# Binder variants against a Mucilaginibacter protein

The target is a 2'-5' RNA ligase family protein from Mucilaginibacter.

Target sequence: MDYAFYHFILPVPDHVNFMILKLKNEAKRLIGNYPSMQARAHITINNYPRKPLDADMQGFSFLSRKLGLLPSVVFEIDGFDCFNEGNNYSKTIYAKVKLSEQNKYWLKLLKDIVGESSTIPHITIARGITPDQFNRLWPHFQKREMKVKFVVSRLTILQNLLTDSDQHAKTYREFEFRGDENVLAGSDNWGINRQIKNYPSINQQISLF

Starting minibinder sequence: SDYDFRPVSLEDANRGLPPFADVDFTAVRERLKRHDPKLAAEFLFLARELYFADPDMARKIRPFIRELVEIAESYSD

Modelled complex:
């Protein structure tokens, strides 16, 4: 049976991606090559690390309707921070995503659709770096200012097959947020939550396998 | 695709594998490979993903790696 790794991400507009790429190129000049230094900027929402290929067709069939109930959202980059740990004993430097009360509510609704996660929204600059690389790189980001607003209008699912290959995750599906912004302001928020809850979550669909 | 995550090399991606502190990942992979090459490929892939994982993704990956370690240990080889 073939399995896949699914990454649920929010893409960022080209102008933000180019700003992040410039920062990644600065990092490369300071510490040399590092993992994912060429990857397009994004915000990770959730991961499903081992799903049978055939099961994802049923689980994803509801996403267009559910995600279409959400409006586009505005996020803001506001400086940099680091994670002090990792599953691999390395640090990550990232651009911070500022969360308003409206953005927190929007993210809750999104996670009700695509599954709960404890992931804090962020845009990676460098990860999988050694402690020595981190110590050389972090002073260049610690007090650096970056303040940028951007619109997110879709959710992207990346797929990576569980085969012994060098292939990286590829765009698998995209779903547009088509909802009315007035829905977040409280008009019929209860109705949207009911519509979301009336369909099986993708986590429930995937977990049946 | 613009979202392709490329390790600098397969060897580099394997070098920083996080501990299962008492587990020799190379030995487990070779043992799986002798009995079920698909499980060995799955193990390597999940180990690579664990290397790049944030804490939430790591929490989701670790049970699958543990399962494959237990399968490897179940062989009488």
């Amino acid at each position: 049976m073939d399995y896949a790794f699914y990454h649920f991400i929010l893409p960022v507009p080209d102008h933000v991606n180019f700003m992040i790429l410039k920062l990644k190129n600065e990092a490369k000049r300071l510490i040399g090559n590092y993992p994912s230094m060429q990857a397009r900027a994004h915000i990770t929402i959730n991961n499903y690390p081992r799903k049978p290929l055939d099961a994802d067709m049923q689980g994803f069939s509801f996403l267009s309707r559910k995600l279409g109930l959400l409006p586009s959202v505005v996020f803001e980059i506001d400086g940099f921070d680091c994670f002090n740990e990792g599953n691999n004993y390395s640090k990550t430097i990232y651009a911070k995503v500022k969360l308003s009360e409206q953005n927190k509510y929007w993210l809750k609704l999104l996670k009700d659709i695509v599954g709960e996660s404890s992931t804090i929204p962020h845009i990676t600059i460098a990860r999988g770096i050694t402690p020595d690389q981190f110590n050389r790189l972090w002073p260049h980001f610690q007090k650096r200012e970056m303040k940028v607003k951007f619109v997110v209008s879709r959710l992207t699912i990346l797929q990576n097959l569980l085969t012994d290959s060098d292939q990286h995750a590829k765009t698998y599906r995209e779903f547009e947020f088509r909802g009315d912004e007035n829905v977040l302001a409280g008009s019929d928020n209860w109705g949207i939550n009911r519509q979301i809850k009336n369909y099986p979550s993708i986590n429930q669909q995937i977990s049946l396998f | 695709s613009d979202y392709d995550f490329r390790p600098v090399s397969l060897e580099d991606a394997n070098r920083g594998l996080p501990p299962f502190a008492d587990v020799d990942f190379t030995a487990v992979r070779e043992r799986l490979k002798r009995h079920d090459p698909k499980l060995a490929a799955e193990f390597l892939f999940l180990a690579r993903e664990l290397y790049f994982a944030d804490p939430d993704m790591a929490r989701k990956i670790r049970p699958f790696i543990r399962e494959l370690v237990e399968i490897a240990e179940s062989y009488s080889d």

All structures and binding outcomes here are computed, not measured.

## 1. Asp4 and Leu50

Changing binder aspartate 4 to leucine and leucine 50 to tyrosine is predicted to be strongly deleterious. Asp4, in a loop, rests against target His168, while Leu50, in helix 3, has no stable target contact. The variant cannot be docked reliably, and neither edit can be singled out. The starting design remains the reference.

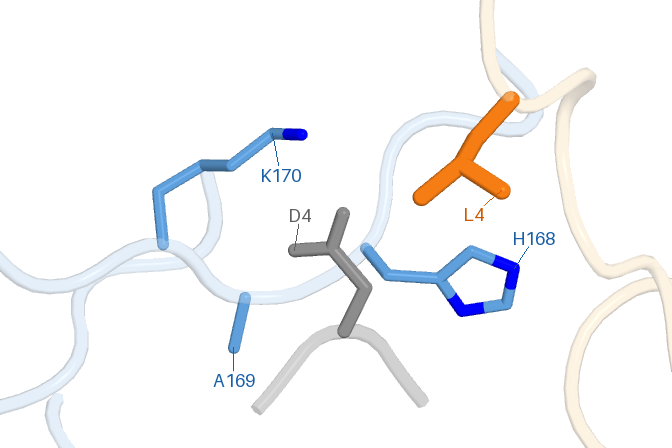
Aspartate 4 (gray) to leucine (orange), overlaid on the reference pose, with target His168, Ala169 and Lys170 in blue. Dashes in these pictures mark polar contacts in a single prediction; only those that persist from model to model count as bonds in the text.

## 2. Leu50

The calculation strongly disfavors leucine 50 to asparagine. No dependable binding arrangement emerges, which lost contacts cannot explain. Leu50 may support the binder's own fold in a way a small polar residue cannot.

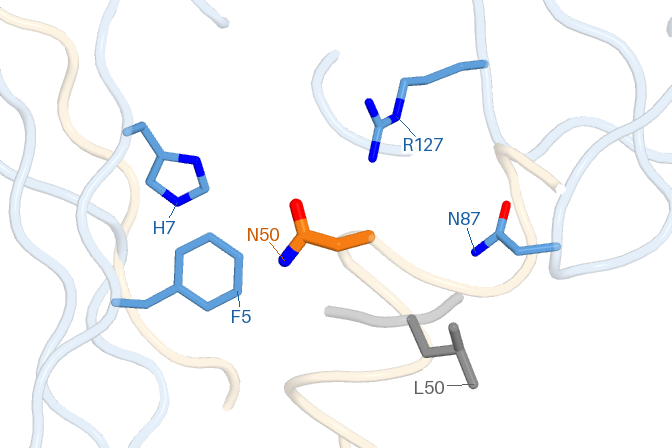
Leucine 50 to asparagine, overlaid on the reference pose, with target Phe5, His7, Asn87 and Arg127.

## 3. Asp4

With aspartate 4 to serine, the binder is predicted to bind more tightly. Where aspartate only leaned on target His168, serine hydrogen-bonds to it and to the backbone of target Ala169. Binder Arg6 also gains a backbone hydrogen bond with target Pro35, though some packing elsewhere is lost. A small polar side chain may help the loop settle. This variant becomes the reference.

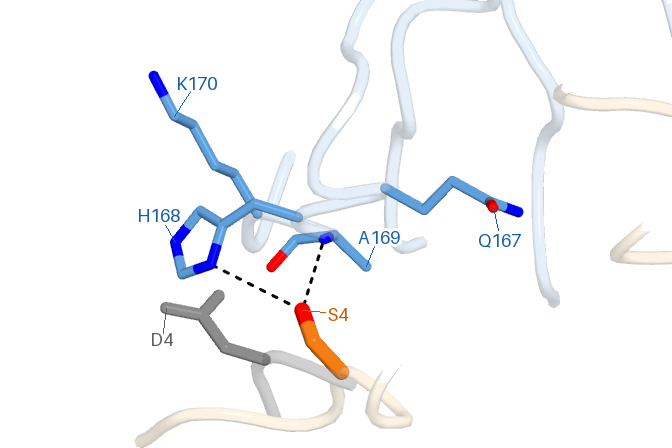
Aspartate 4 to serine, with target His168 and Ala169.

## 4. Lys38

Lysine 38 to arginine, in helix 3, is predicted to be neutral. Both form a salt bridge with target Asp2, but arginine lacks lysine's hydrogen bond to the backbone of target Met1. Either positive side chain seems adequate, and the reference keeps lysine.

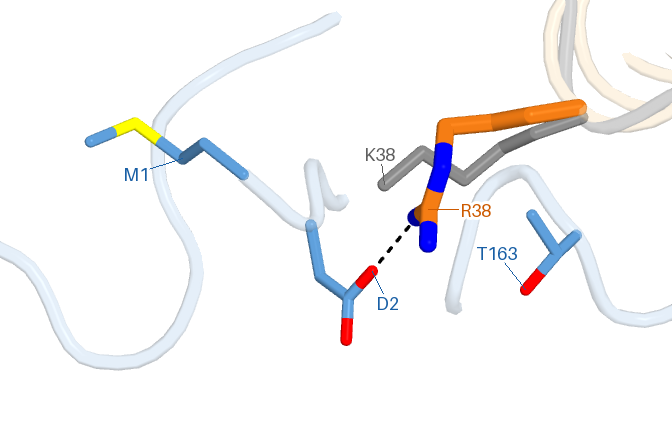
Lysine 38 to arginine, with target Met1 and Asp2.

## 5. Glu42 and Asp56

For glutamate 42 to leucine with aspartate 56 to asparagine, the predicted effect is strongly negative. In the reference, Glu42 in helix 3 forms a salt bridge with target Arg50, and Asp56 in helix 4 touches target Ser117. With both charges removed, the binder's placement becomes uncertain; either edit could be responsible.

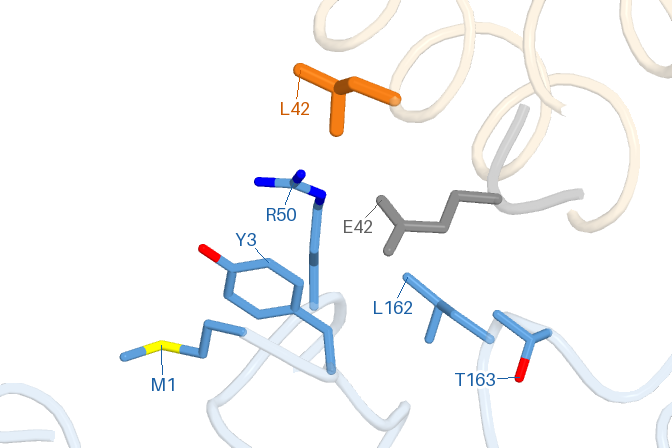
Glutamate 42 to leucine, overlaid on the reference pose, with target Arg50 and Leu162.

## 6. Phe45

Phenylalanine 45 to tyrosine leaves predicted binding about the same. This helix 3 ring nestles among target Phe5, Asn160, Leu161, Leu162 and Gln167. Tyrosine loses the Leu161 contact but adds hydrogen bonds with Asn160 and Gln167, apparently an even trade. Phenylalanine stays.

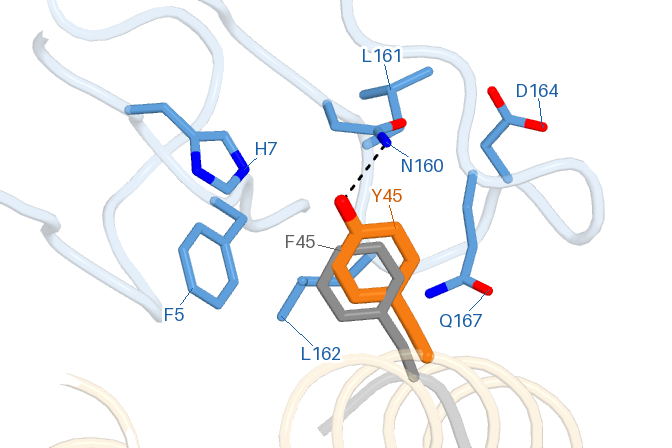
Phenylalanine 45 to tyrosine, with target Phe5, Asn160, Leu161 and Gln167.

## 7. Phe5 and Arg6

A variant combining phenylalanine 5 to glutamate and arginine 6 to glycine is predicted to bind much more weakly. In this binder loop, Glu5 forms a salt bridge with target Arg127, and Gly6 keeps the backbone hydrogen bond to target Pro35. Both positions, however, lose their packing against Pro35. The charge pair probably cannot offset lost nonpolar contact and a more flexible backbone, though the edits' effects are not separated.

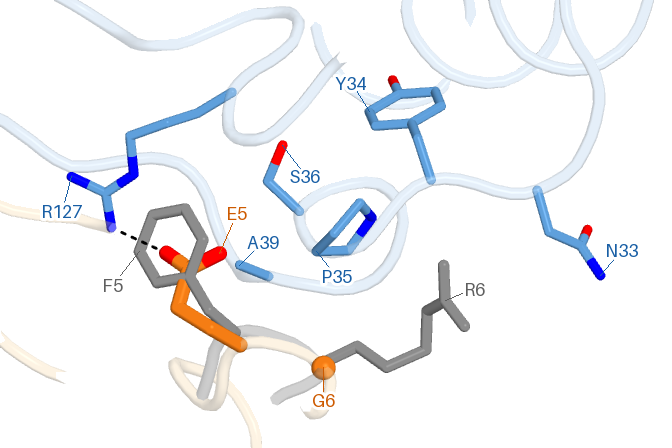
Phenylalanine 5 to glutamate and arginine 6 to glycine, with target Pro35, Ser36 and Arg127.

## 8. Phe45

Phenylalanine 45 to aspartate is disfavored by the calculation. Of the ring's target partners only Leu162 remains, and binder Ser4 and Arg6 lose hydrogen bonds to the target backbone. Despite new contacts elsewhere, a short charged group seems ill suited to this partly hydrophobic patch.

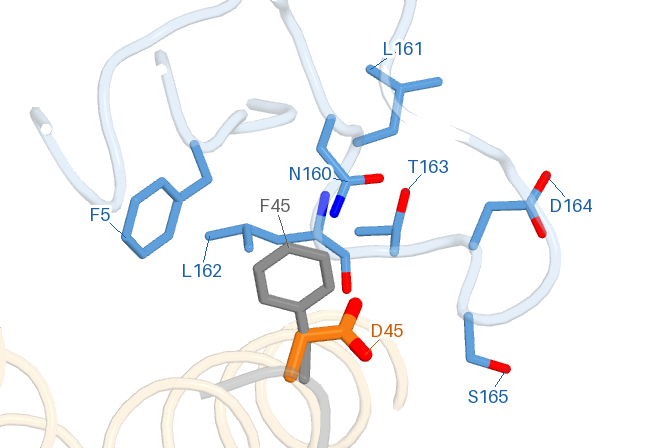
Phenylalanine 45 to aspartate, with target Phe5, Asn160 and Leu162.

## 9. Phe5 and Arg62

Phenylalanine 5 to tyrosine plus arginine 62 to proline makes binding far less likely, by the model. Binder Phe5 ordinarily lies against target Pro35, Ser36 and Arg127, while Arg62 has no lasting target partner. The variant finds no reliable placement. Proline may disrupt helix 4, or the added hydroxyl may fit poorly.

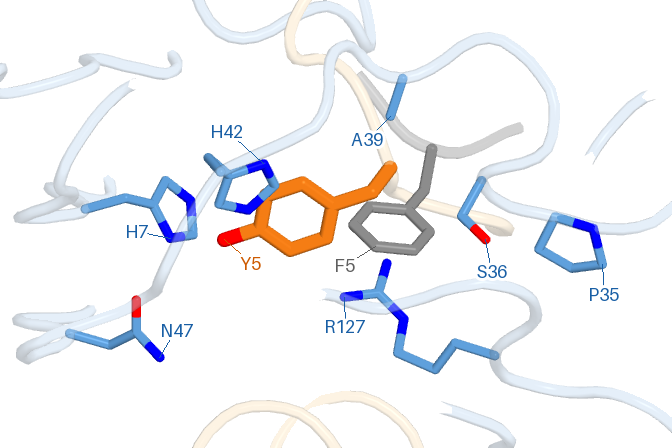
Phenylalanine 5 to tyrosine, with target Pro35, Ser36 and Arg127.

## 10. Phe45

The predicted effect of phenylalanine 45 to tryptophan is negative. Tryptophan retains most neighbors and adds hydrogen bonds with target Leu161 and Gln167, yet binder Tyr51 loses packing with target Ser90, as does binder Ile61 with target Pro49. The larger ring may nudge the binder out of position.

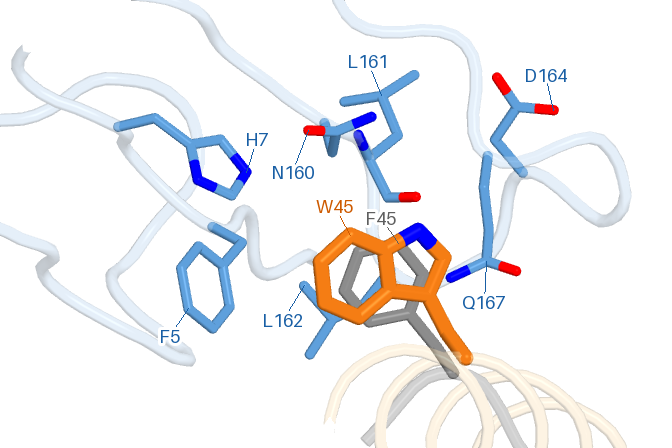
Phenylalanine 45 to tryptophan, with target Phe5, Leu161 and Gln167.

## 11. Asp2 and Phe64

Together, aspartate 2 to proline and phenylalanine 64 to aspartate are predicted to be highly deleterious. In the reference, binder Asp2 shares a backbone hydrogen bond with target Arg40, and Phe64 in helix 4 covers target Pro49 and Arg50. Proline lacks an amide hydrogen and aspartate lacks a broad nonpolar face, so either might interfere, but the modelled complex is too uncertain to tell.

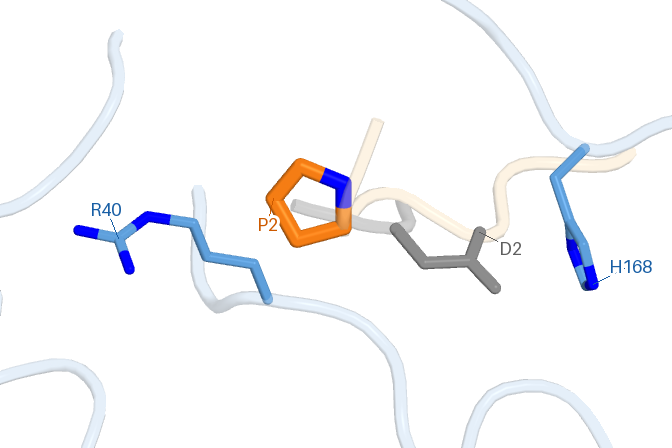
Aspartate 2 to proline, with target Arg40 and His168.

## 12. Leu50

On its own, leucine 50 to tyrosine is strongly disfavored by the calculation. Docking is again unreliable, so this edit could account for the first variant's result. Since both asparagine and tyrosine fare badly, the fold may need leucine's shape as well as its hydrophobicity.

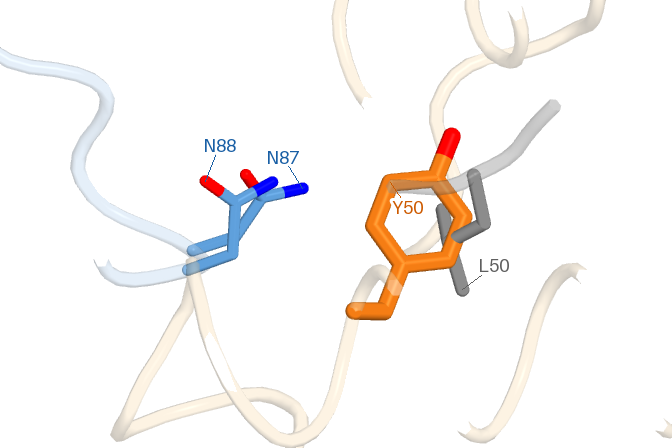
Leucine 50 to tyrosine, overlaid on the reference pose, with target Asn87 and Asn88.

## 13. Phe5 and Glu49

With phenylalanine 5 to isoleucine and glutamate 49 to tryptophan, the binder is predicted to bind far more weakly. Glu49, in helix 3, normally touches target Phe5 and hydrogen-bonds to target Gln167. No trustworthy complex results. Crowding at position 49 and loss of the loop's flat ring are both plausible causes.

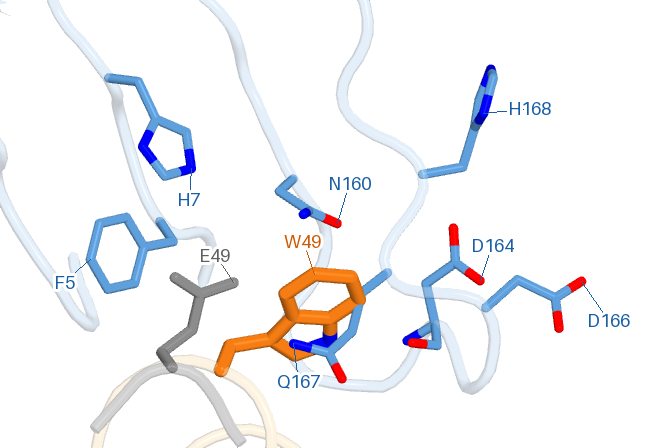
Glutamate 49 to tryptophan, overlaid on the reference pose, with target Phe5 and Gln167.

## 14. Leu17 and Phe52

Leucine 17 to alanine with phenylalanine 52 to methionine is predicted to be beneficial. Loop residue Leu17 only grazes target Asn87, and alanine makes no persistent contact. Met52, in helix 3, preserves the ring's contacts with target Pro35, Arg127 and Gly128. Elsewhere, binder Ser1 and Arg15 gain hydrogen bonds to target Ala169 and Tyr89, respectively. Flexible methionine or the trimmed loop may let the binder seat better, but neither can take sole credit. Both edits enter the reference.

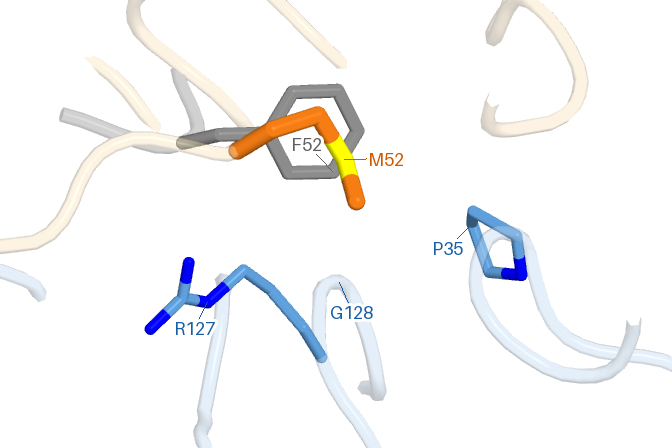
Phenylalanine 52 to methionine, with target Pro35, Arg127 and Gly128.

## 15. Tyr51 and Phe64

Tyrosine 51 to valine and phenylalanine 64 to lysine make the variant less likely to bind, by the model. Tyr51, in helix 3, lies against target Tyr89 and hydrogen-bonds with target Ser90 and Gly128; valine merely brushes the latter two. Lys64 scarcely reaches target Pro49, and target Arg50 may repel it. Both edits thin the interface, so the cost may be shared.

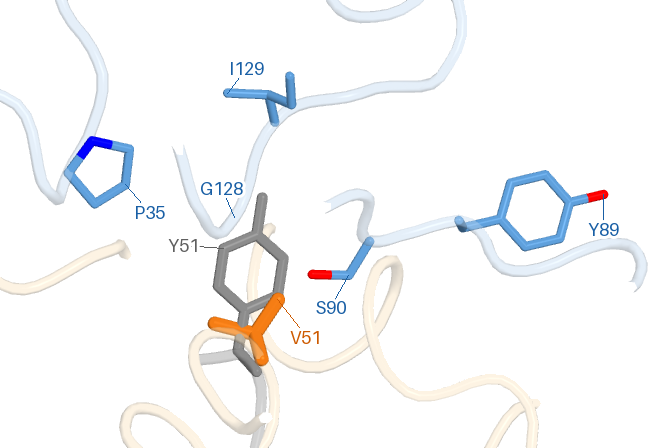
Tyrosine 51 to valine, with target Tyr89, Ser90 and Gly128.

## 16. Asp56

Aspartate 56 to asparagine alone is predicted to weaken binding. Aspartate fits against target Ser117, Ser118 and Thr119, hydrogen-bonding to both the side chain and backbone of Ser118. Asparagine bonds to these side chains but loses the backbone bond and some packing. The charged carboxylate may be the better acceptor for this target loop.

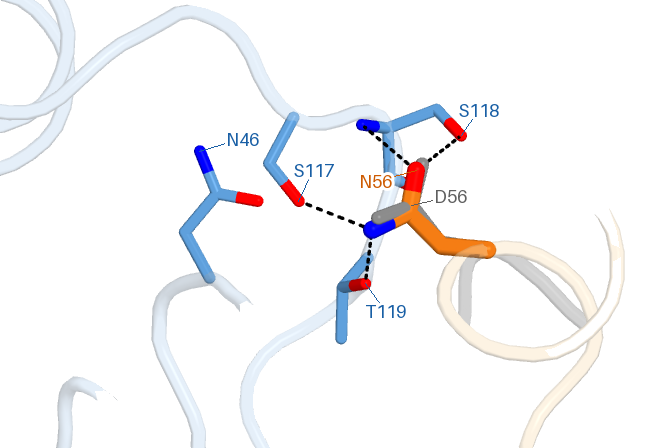
Aspartate 56 to asparagine, with target Ser117, Ser118 and Thr119.

## 17. Phe45

Applied to the current reference, phenylalanine 45 to tryptophan is again predicted to be deleterious. Here it adds no hydrogen bonds and loses target Leu161, while binder Leu46 and Glu49 lose contact with target Phe5. Excess bulk remains a likely explanation.

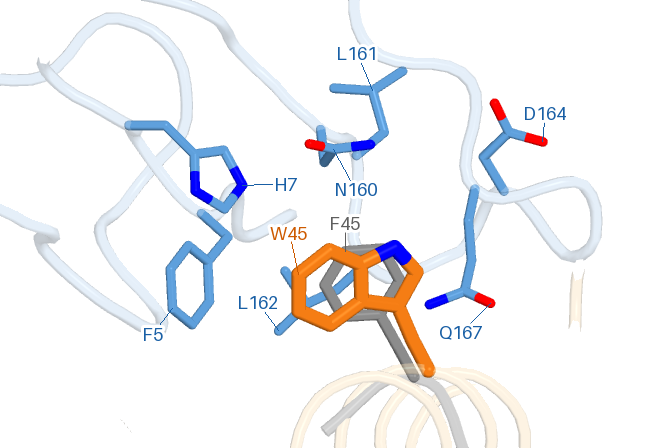
Phenylalanine 45 to tryptophan, with target Phe5, Asn160 and Leu161.

## What the predictions favor

The best design carries aspartate 4 to serine, leucine 17 to alanine and phenylalanine 52 to methionine. Its interface is modelled with confidence, and it is predicted to bind much more tightly than the start.

Final sequence: SDYSFRPVSLEDANRGAPPFADVDFTAVRERLKRHDPKLAAEFLFLARELYMADPDMARKIRPFIRELVEIAESYSD

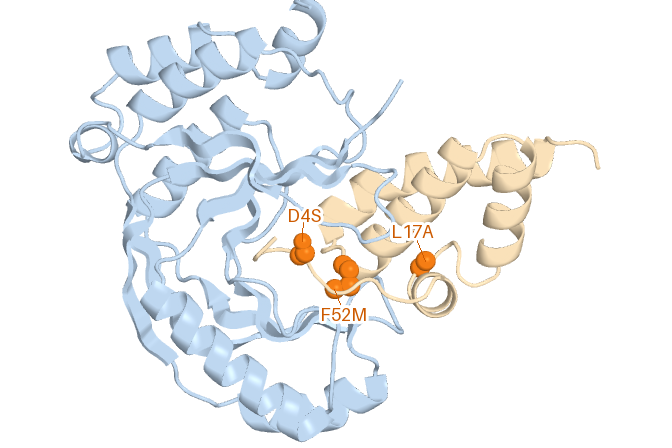
The final complex, with the target pale blue, the binder pale orange and side chains differing from the start as orange spheres.

In the binder's opening loop, the predictions favor a small hydrogen-bonding serine at position 4, with Phe5 and Arg6 kept against target Pro35. In helix 3, they favor phenylalanine or tyrosine at 45 and accept lysine or arginine at 38. Met52 is favored in combination with Ala17. In helix 4, they prefer aspartate at 56, facing target Ser118. Acidic Glu42 and Glu49 and aromatic Tyr51 and Phe64 also appear worth keeping, although, like Phe5 and Arg6, they were changed only in paired edits.

The predictions disfavor aspartate or tryptophan at 45, asparagine at 56, and a small polar or bulky aromatic replacement for Leu50, which matters despite having no steady contact with the target.